# Shaping a minibinder against a bacterial DUF4406 protein

The target is a bacterial DUF4406 domain-containing protein: MGGCKIKERIYISGAITGTFDYIDRFAKAQKRLEEQGYSVINPVSVNSAMPNDTSYEEYMEMAFTMLGMCGSIYMLSGWEKSCGANREYGYALAKDKIIIMEEAE

The starting design is an 84-residue minibinder: MKIIRPSPEEKEQIKRLLEIARKFVYEGNSDDVDDLIKFLKEHGVPDDIAEEAAEILQKYSKEEGAEDLAYYLISLYKQLMEKQ

Predicted structure:
Amino acid sequence: MGGCKIKERIYISGAITGTFDYIDRFAKAQKRLEEQGYSVINPVSVNSAMPNDTSYEEYMEMAFTMLGMCGSIYMLSGWEKSCGANREYGYALAKDKIIIMEEAE
Amino acid sequence: MKIIRPSPEEKEQIKRLLEIARKFVYEGNSDDVDDLIKFLKEHGVPDDIAEEAAEILQKYSKEEGAEDLAYYLISLYKQLMEKQ
Repeated sequence: MGGCKIKERIYISGAITGTFDYIDRFAKAQKRLEEQGYSVINPVSVNSAMPNDTSYEEYMEMAFTMLGMCGSIYMLSGWEKSCGANREYGYALAKDKIIIMEEAE
Repeated sequence: MKIIRPSPEEKEQIKRLLEIARKFVYEGNSDDVDDLIKFLKEHGVPDDIAEEAAEILQKYSKEEGAEDLAYYLISLYKQLMEKQ
């Protein structure tokens, strides 16, 4: 599956606004994906180091850069309500990335 | 886990939508979202989704590349196809 030198890199996408559990949801997804042998970019973890005045568009610019580094994207259930996640999904479709959906429940 | 694989027909439509969005933003006035709404509705996108896409297009088309906004529209297209 993953070799000792190169793992498939995967970006986690999902809704942040309107939820209070998003940090936990992204962290749990990261743990599951790492257990499956992926190299994971978790944007919640990366974004947490940014200053408080970071804008939405600055976060999205970072997100596209991170997603561009990945061959795969993992869509958390409920992503459909997030503007940012929709932009990421469309990018992945346009760039022919491997798209994996979390199953609901 | 479920893997999403666009069909060859869907891949062709995604390319067309990207090209249409680029033309709309780069060649036309970015404030002319009514034409994009009409296009989406003609392809079966519900009214409220088409209007939401228009708000995003209007917000982000002023200075950013059309491709970011086109990605949102591509997402809506694919979601519509999944419901059929």

The site centres on a helical stretch of the target, from Cys83 to Ala94, followed by Asp96 in a loop and a strand carrying Ile99 to Met101. The binder lays its fourth helix against the helical stretch, reaches Asp96 from its first helix, and pairs its own short strand with the target's.

All structures and binding effects described here come from computation, not from measurement. Each step makes replacements in the best design so far and is compared with it, and only improvements are carried forward.

## The fourth helix and its neighbours

Step 1 changes the binder's lysine 11 to glutamate and serine 75 to valine, which is expected to reduce affinity greatly. Lys11 forms a salt bridge with target Asp96, while Ser75, in the fourth helix, hydrogen-bonds to target Asn86. Glutamate would oppose the aspartate's charge, and valine has no hydroxyl to offer. Either could matter, but no reliable complex emerges to inspect.

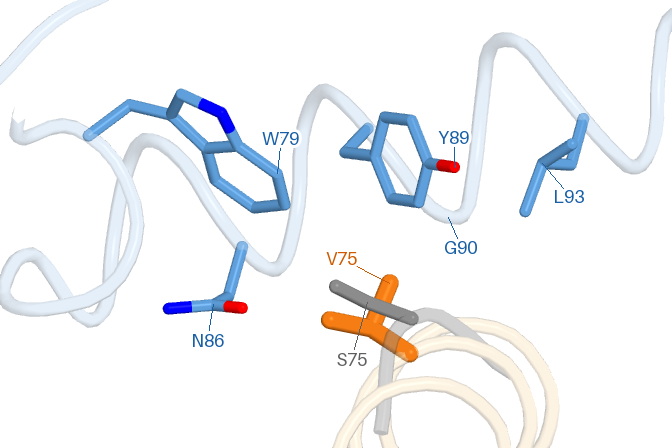
Serine 75 to valine near target Asn86 and Tyr89, with the old side chain gray, the new one orange and target residues blue. These views use one predicted model apiece and draw its polar contacts as dashes; some don't hold up in repeat predictions, and the text doesn't count them.

Step 2 takes histidine 43 to asparagine and tyrosine 60 to leucine, leaving predicted binding about the same. Position 43, in the second helix, makes no lasting contact either way. In the third helix, leucine gives up the tyrosine's contact with target Tyr56, which therefore looks dispensable. The starting design stays.

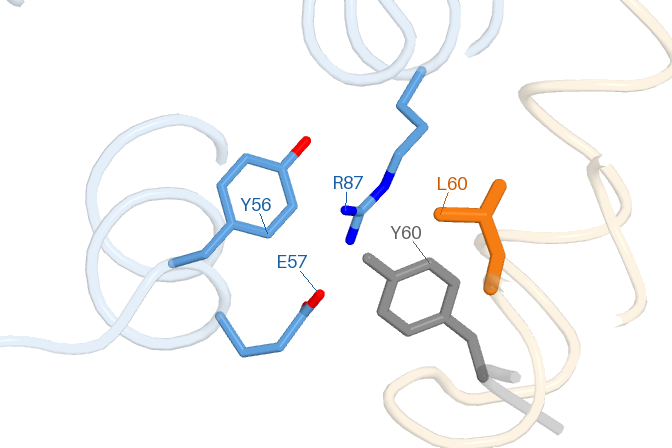
Tyrosine 60 to leucine, with target Tyr56, Glu57 and Arg87.

In step 3, isoleucine 74 to valine and serine 75 to aspartate are predicted to impair binding severely. Binder Ile74 rests on target Gly90 and Leu93, and valine would cover less of that surface. Aspartate would bring a charge against target Asn86 and Tyr89. Both explanations are tentative, since the variant cannot be placed with confidence.

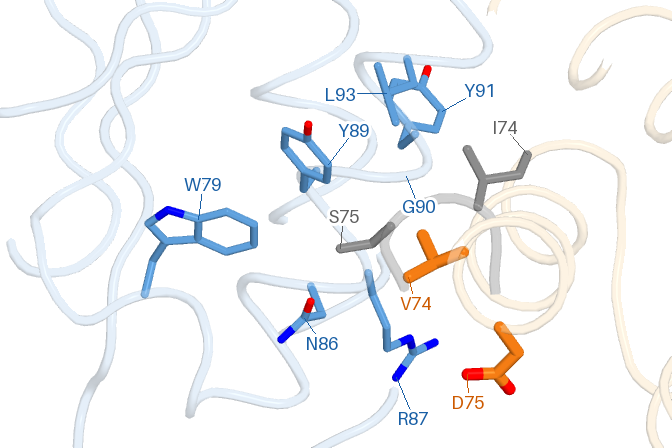
Isoleucine 74 to valine and serine 75 to aspartate, near target Asn86, Tyr89, Gly90 and Leu93.

Step 4 changes isoleucine 74 to methionine and serine 75 to asparagine. The result is far inferior by the score, again without a dependable binding arrangement. Methionine stays hydrophobic and asparagine stays polar, so the difficulty may be shape: these positions lie against the target helix, where extra length could be hard to accommodate.

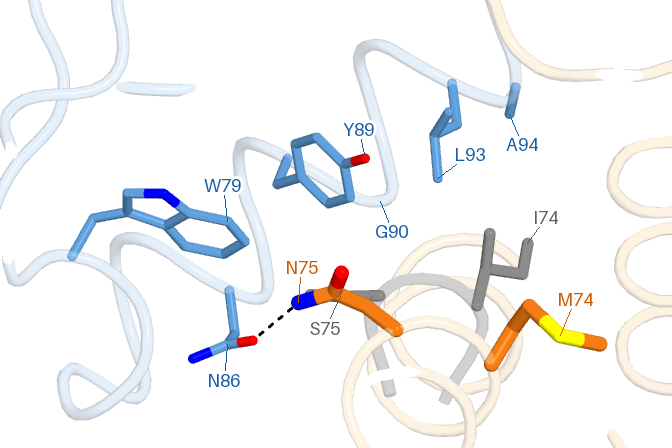
Isoleucine 74 to methionine and serine 75 to asparagine, near target Asn86, Tyr89, Gly90 and Leu93.

Step 5, isoleucine 14 to valine with leucine 76 to alanine, is expected to hurt. From the first helix, Ile14 leans on target Leu93, whereas the shorter valine only grazes Leu93 and Ala94. Binder position 76 loses a faint contact with target Asn86. Trimming both side chains might also loosen the binder's own core.

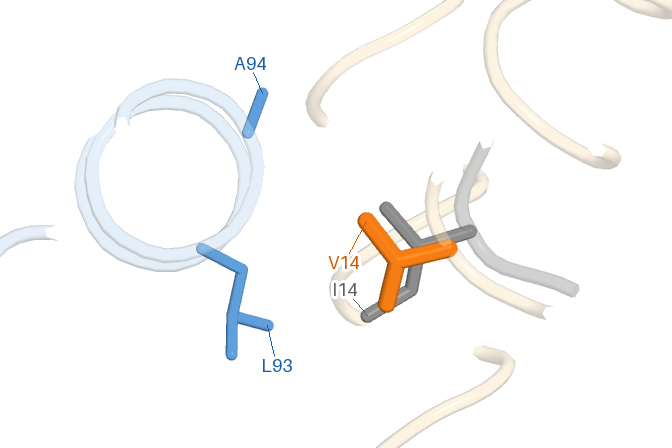
Isoleucine 14 to valine, beside target Leu93 and Ala94.

With lysine 2 to glutamate and lysine 78 to proline, the step 6 variant is predicted to bind far more weakly. Binder Lys2 hydrogen-bonds to target Met101 through backbone atoms, which glutamate also has. Lys78 lies across target Tyr89 and Leu93, and proline there could distort the fourth helix. That makes proline the likelier cause, although no trustworthy complex is available to check.

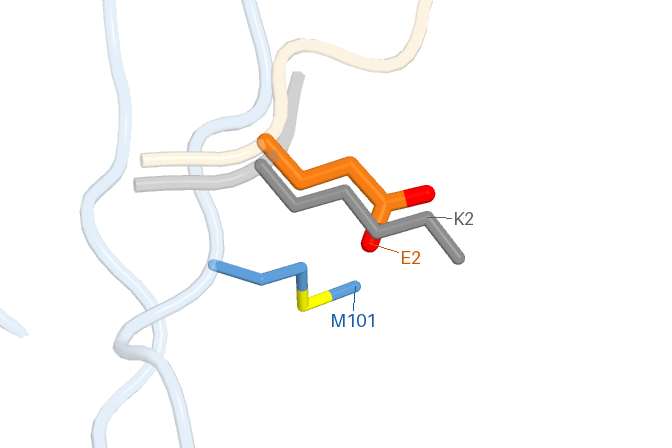
Lysine 2 to glutamate, beside target Met101.

## The rim of the site

Step 7 changes methionine 1 to serine and glutamate 64 to methionine, and is expected to enhance affinity. Ser1 gives up the methionine's packing against target Gln36, Tyr74 and Ile100, keeping only a light touch nearby. In a binder loop, Met64 settles against target Arg87, where glutamate made no steady contact. This new packing is a plausible source of the gain, though the replacements are not separated. Both are carried forward.

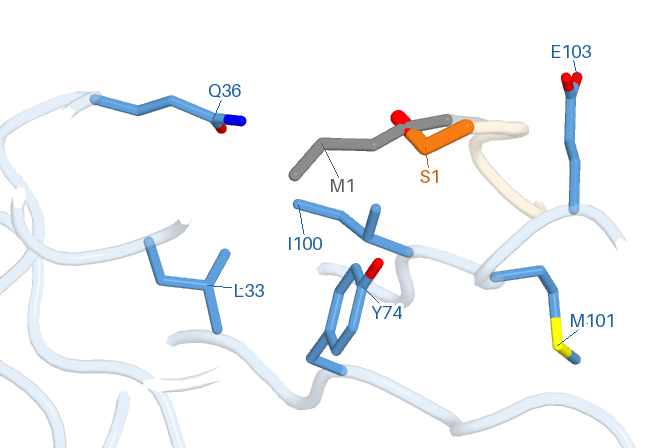
Methionine 1 to serine, with target Gln36, Tyr74 and Ile100.

Step 8 pairs isoleucine 14 to leucine with lysine 78 to serine, and is predicted to impair binding. Leu14 still meets target Leu93, but Ser78 hardly reaches target Tyr89 and Leu93. Lysine has a long hydrocarbon stem beneath its charge, and losing that packing surface may be the cost.

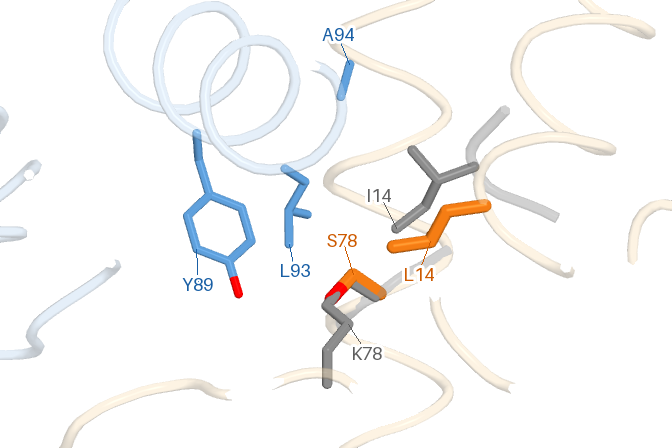
Lysine 78 to serine and isoleucine 14 to leucine, around target Tyr89, Leu93 and Ala94.

In step 9, glutamate 63 to glycine and glutamine 79 to glutamate are expected to make little difference. Binder position 63 leaves target Tyr56, and binder Tyr60 takes up that contact. Glu79 stays against target Trp79, but loses the hydrogen bond to Asn86 and sits near the like charge of Glu80. That bond seems not to be essential. Neither replacement is kept.

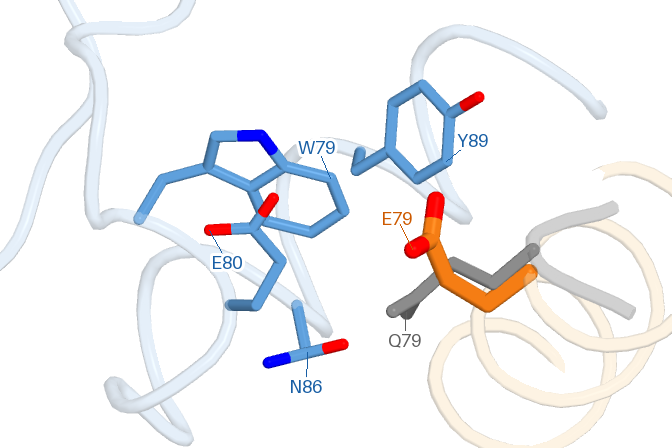
Glutamine 79 to glutamate, with target Trp79, Glu80 and Asn86.

## Around target Arg87

Step 10 changes arginine 22 to lysine and tyrosine 72 to leucine, and the design is predicted to bind much more tightly. In the best design so far, Tyr72 touches target Cys83 and Asn86; leucine reaches Arg87 as well, perhaps fitting better than a broad ring. In the first helix, Arg22 sits near the positive target Lys95, an encounter Lys22 avoids. Binder Asp68 also no longer lies close to target Glu57. Better fit and less repulsion may both contribute, and both replacements are carried forward.

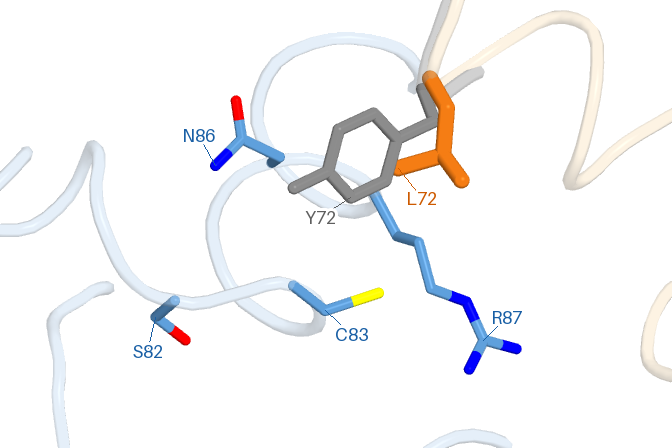
Tyrosine 72 to leucine, against target Cys83, Asn86 and Arg87.

Step 11, lysine 11 to arginine with tyrosine 71 to arginine, is expected to reduce affinity sharply. Arg11 preserves the salt bridge to target Asp96. On the fourth helix, Tyr71 spans target Phe64, Arg87, Gly90, Tyr91 and Ala94. Arginine there loses Ala94 and brings positive charge into a largely nonpolar patch beside Arg87, making it the more probable problem.

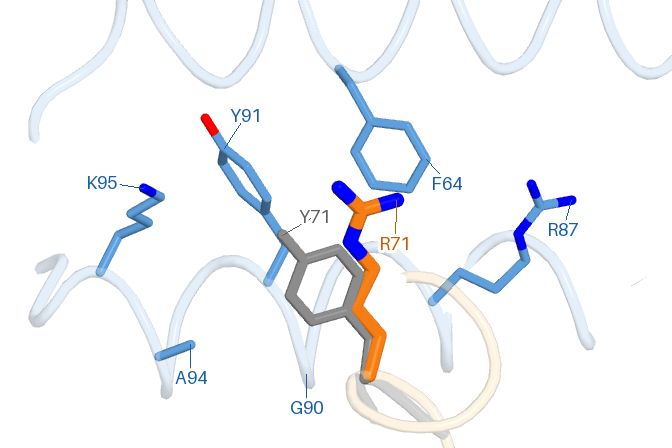
Tyrosine 71 to arginine, among target Phe64, Arg87, Gly90, Tyr91 and Ala94.

Step 12 makes tyrosine 71 to leucine and leucine 72 to phenylalanine, a combination far inferior by the score. Leu71 also falls short of target Ala94, and binder Pro6 loses contact with target Leu93, while Phe72 keeps the leucine's partners. Target Gly90 has no side chain, and a flat ring at binder position 71 may fill the space over it best.

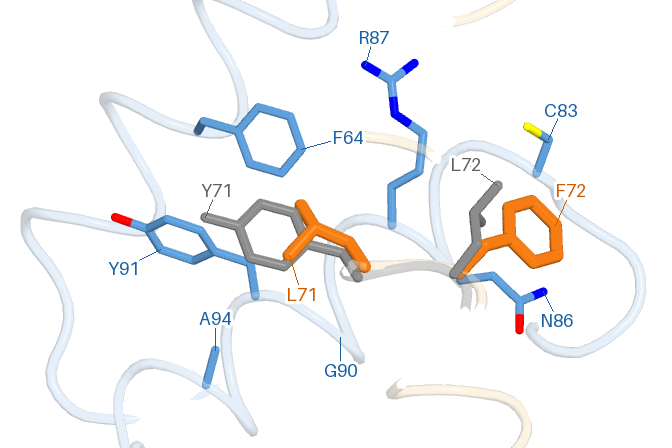
Tyrosine 71 to leucine and leucine 72 to phenylalanine, with target Phe64, Cys83, Arg87, Gly90 and Ala94.

For step 13, isoleucine 3 to leucine and aspartate 68 to asparagine leave expected affinity essentially unchanged. Binder position 3 only brushes the target strand in either form. Asn68 trades the salt bridge with target Arg87 for a hydrogen bond, suggesting that a neutral polar partner is enough. The best design so far stands.

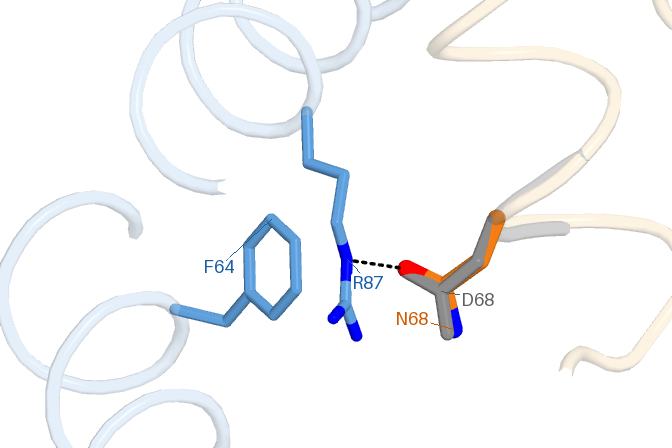
Aspartate 68 to asparagine, near target Phe64 and Arg87.

Step 14 changes lysine 11 to asparagine and leucine 72 to glutamate, which is expected to hurt badly. The short, neutral Asn11 cannot keep the salt bridge to target Asp96. Glu72 gains one with target Arg87 but stops packing against Cys83 and Asn86, and binder Met64 loses its hold on Arg87. The new charge pair apparently cannot repay these losses.

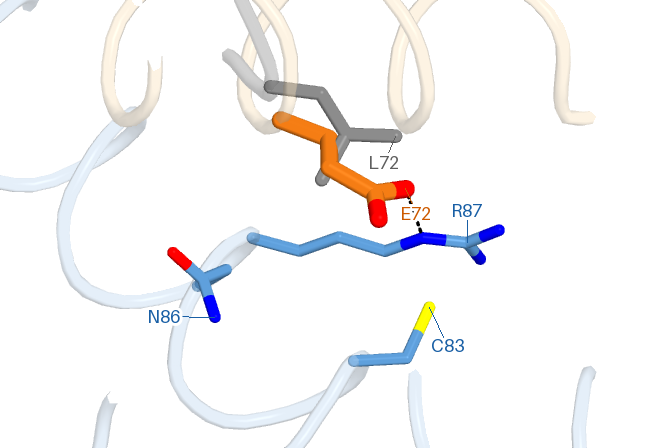
Leucine 72 to glutamate, with target Cys83, Asn86 and Arg87.

## The binder's N-terminus and the paired strands

In step 15, serine 1 to glycine and asparagine 29 to leucine come out about level by the score. Gly1 skims target Ile100, Met101 and Glu103 just as serine does, and loop position 29 has no stable target partner before or after. The interface hardly changes, and neither replacement is adopted.

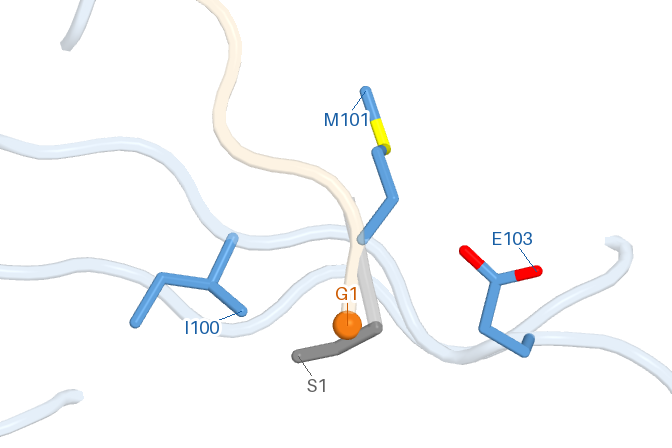
Serine 1 to glycine, near target Ile100, Met101 and Glu103.

Step 16 brings isoleucine 4 to asparagine and leucine 72 to phenylalanine, and the variant is predicted to bind much more weakly. Asn4 keeps the backbone hydrogen bond to target Ile99 and adds a bond to Tyr89, but no longer packs against Met101. A polar side chain may suit this oily surface poorly. Phe72 keeps its contacts, yet it also features in step 12 and could share the blame.

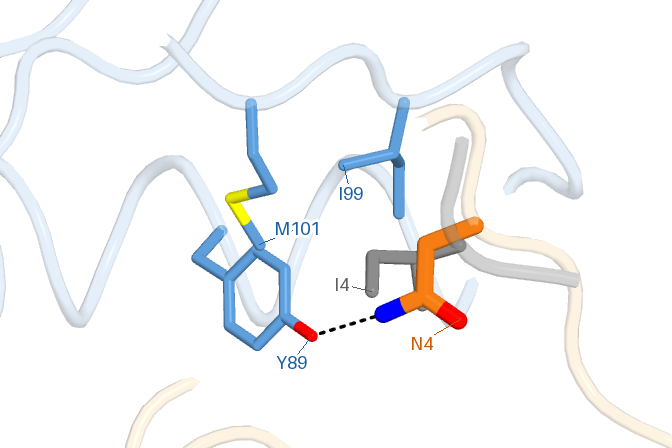
Isoleucine 4 to asparagine, with target Tyr89, Ile99 and Met101.

Step 17, isoleucine 3 to glutamate with methionine 64 to tyrosine, is expected neither to help nor to hurt appreciably. Glu3 rests against target Ile98, and Tyr64 touches target Cys83 and Arg87, hydrogen-bonding to the latter. However, binder Leu72 loses Cys83, and binder Glu63 comes near target Glu57. Gains and losses may cancel, and the pair is not kept.

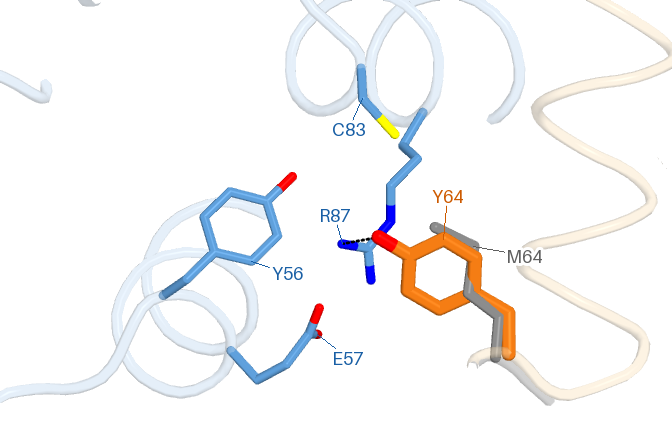
Methionine 64 to tyrosine, near target Glu57, Cys83 and Arg87.

Step 18 changes serine 1 to glutamine and lysine 78 to methionine, and is predicted to impair binding greatly. Gln1 hydrogen-bonds to target Gln36 and lies against Ile100, while Met78 retains the lysine's contacts with target Tyr89 and Leu93. Binder Leu72 slips off target Cys83, but the contacts do not explain so large a drop.

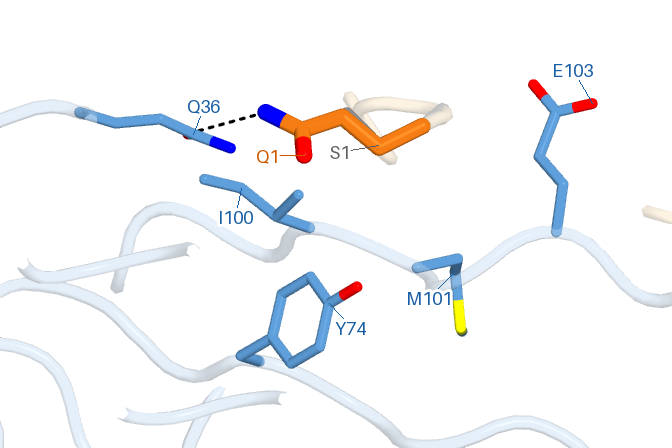
Serine 1 to glutamine, with target Gln36, Tyr74 and Ile100.

Step 19 combines serine 1 to glutamine with aspartate 48 to glutamate, and predicted affinity holds about steady. Gln1 again meets target Ile100, and position 48, in the third helix, makes no persistent contact. Neither is kept. Since glutamine is tolerated here, the loss in step 18 probably comes from replacing Lys78.

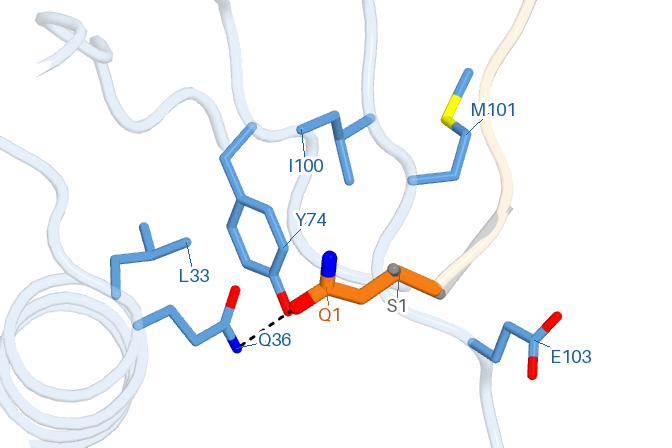
Serine 1 to glutamine, with target Leu33, Gln36 and Ile100.

## The whole interface

The best design overall is the one from step 10: SKIIRPSPEEKEQIKRLLEIAKKFVYEGNSDDVDDLIKFLKEHGVPDDIAEEAAEILQKYSKEMGAEDLAYLLISLYKQLMEKQ

It carries methionine 1 to serine, arginine 22 to lysine, glutamate 64 to methionine and tyrosine 72 to leucine. It is predicted to bind much more tightly than the start, with a confidently modelled interface.

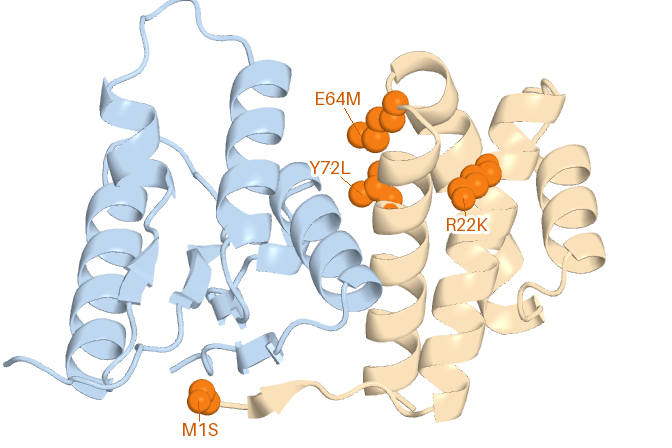
The final complex, with the target pale blue, the binder pale orange and side chains that differ from the start as orange spheres.

The predictions favor a binder whose fourth helix fits closely along the target helix, though paired replacements make each preference an inference. That means tyrosine at 71 over target Gly90, leucine at 72 against Cys83, Asn86 and Arg87, isoleucine at 74, a small hydrogen-bonding serine at 75, and lysine at 78 across target Tyr89 and Leu93.

Around that core, they favor a hydrophobic side chain at binder position 4 for the target strand, a positive charge at 11 for target Asp96, and isoleucine at 14. Target Arg87 is well served by a large uncharged residue at 64 and a polar partner at 68. Binder positions 3, 29, 43, 48, 60, 63 and 79 tolerate the replacements tried, and position 1 accepts serine, glycine or glutamine.

The predictions argue against losing the ring at 71, enlarging 75, replacing Lys78, removing the positive charge at 11, or trading the nonpolar packing at 4 and 72 for a new hydrogen bond or salt bridge.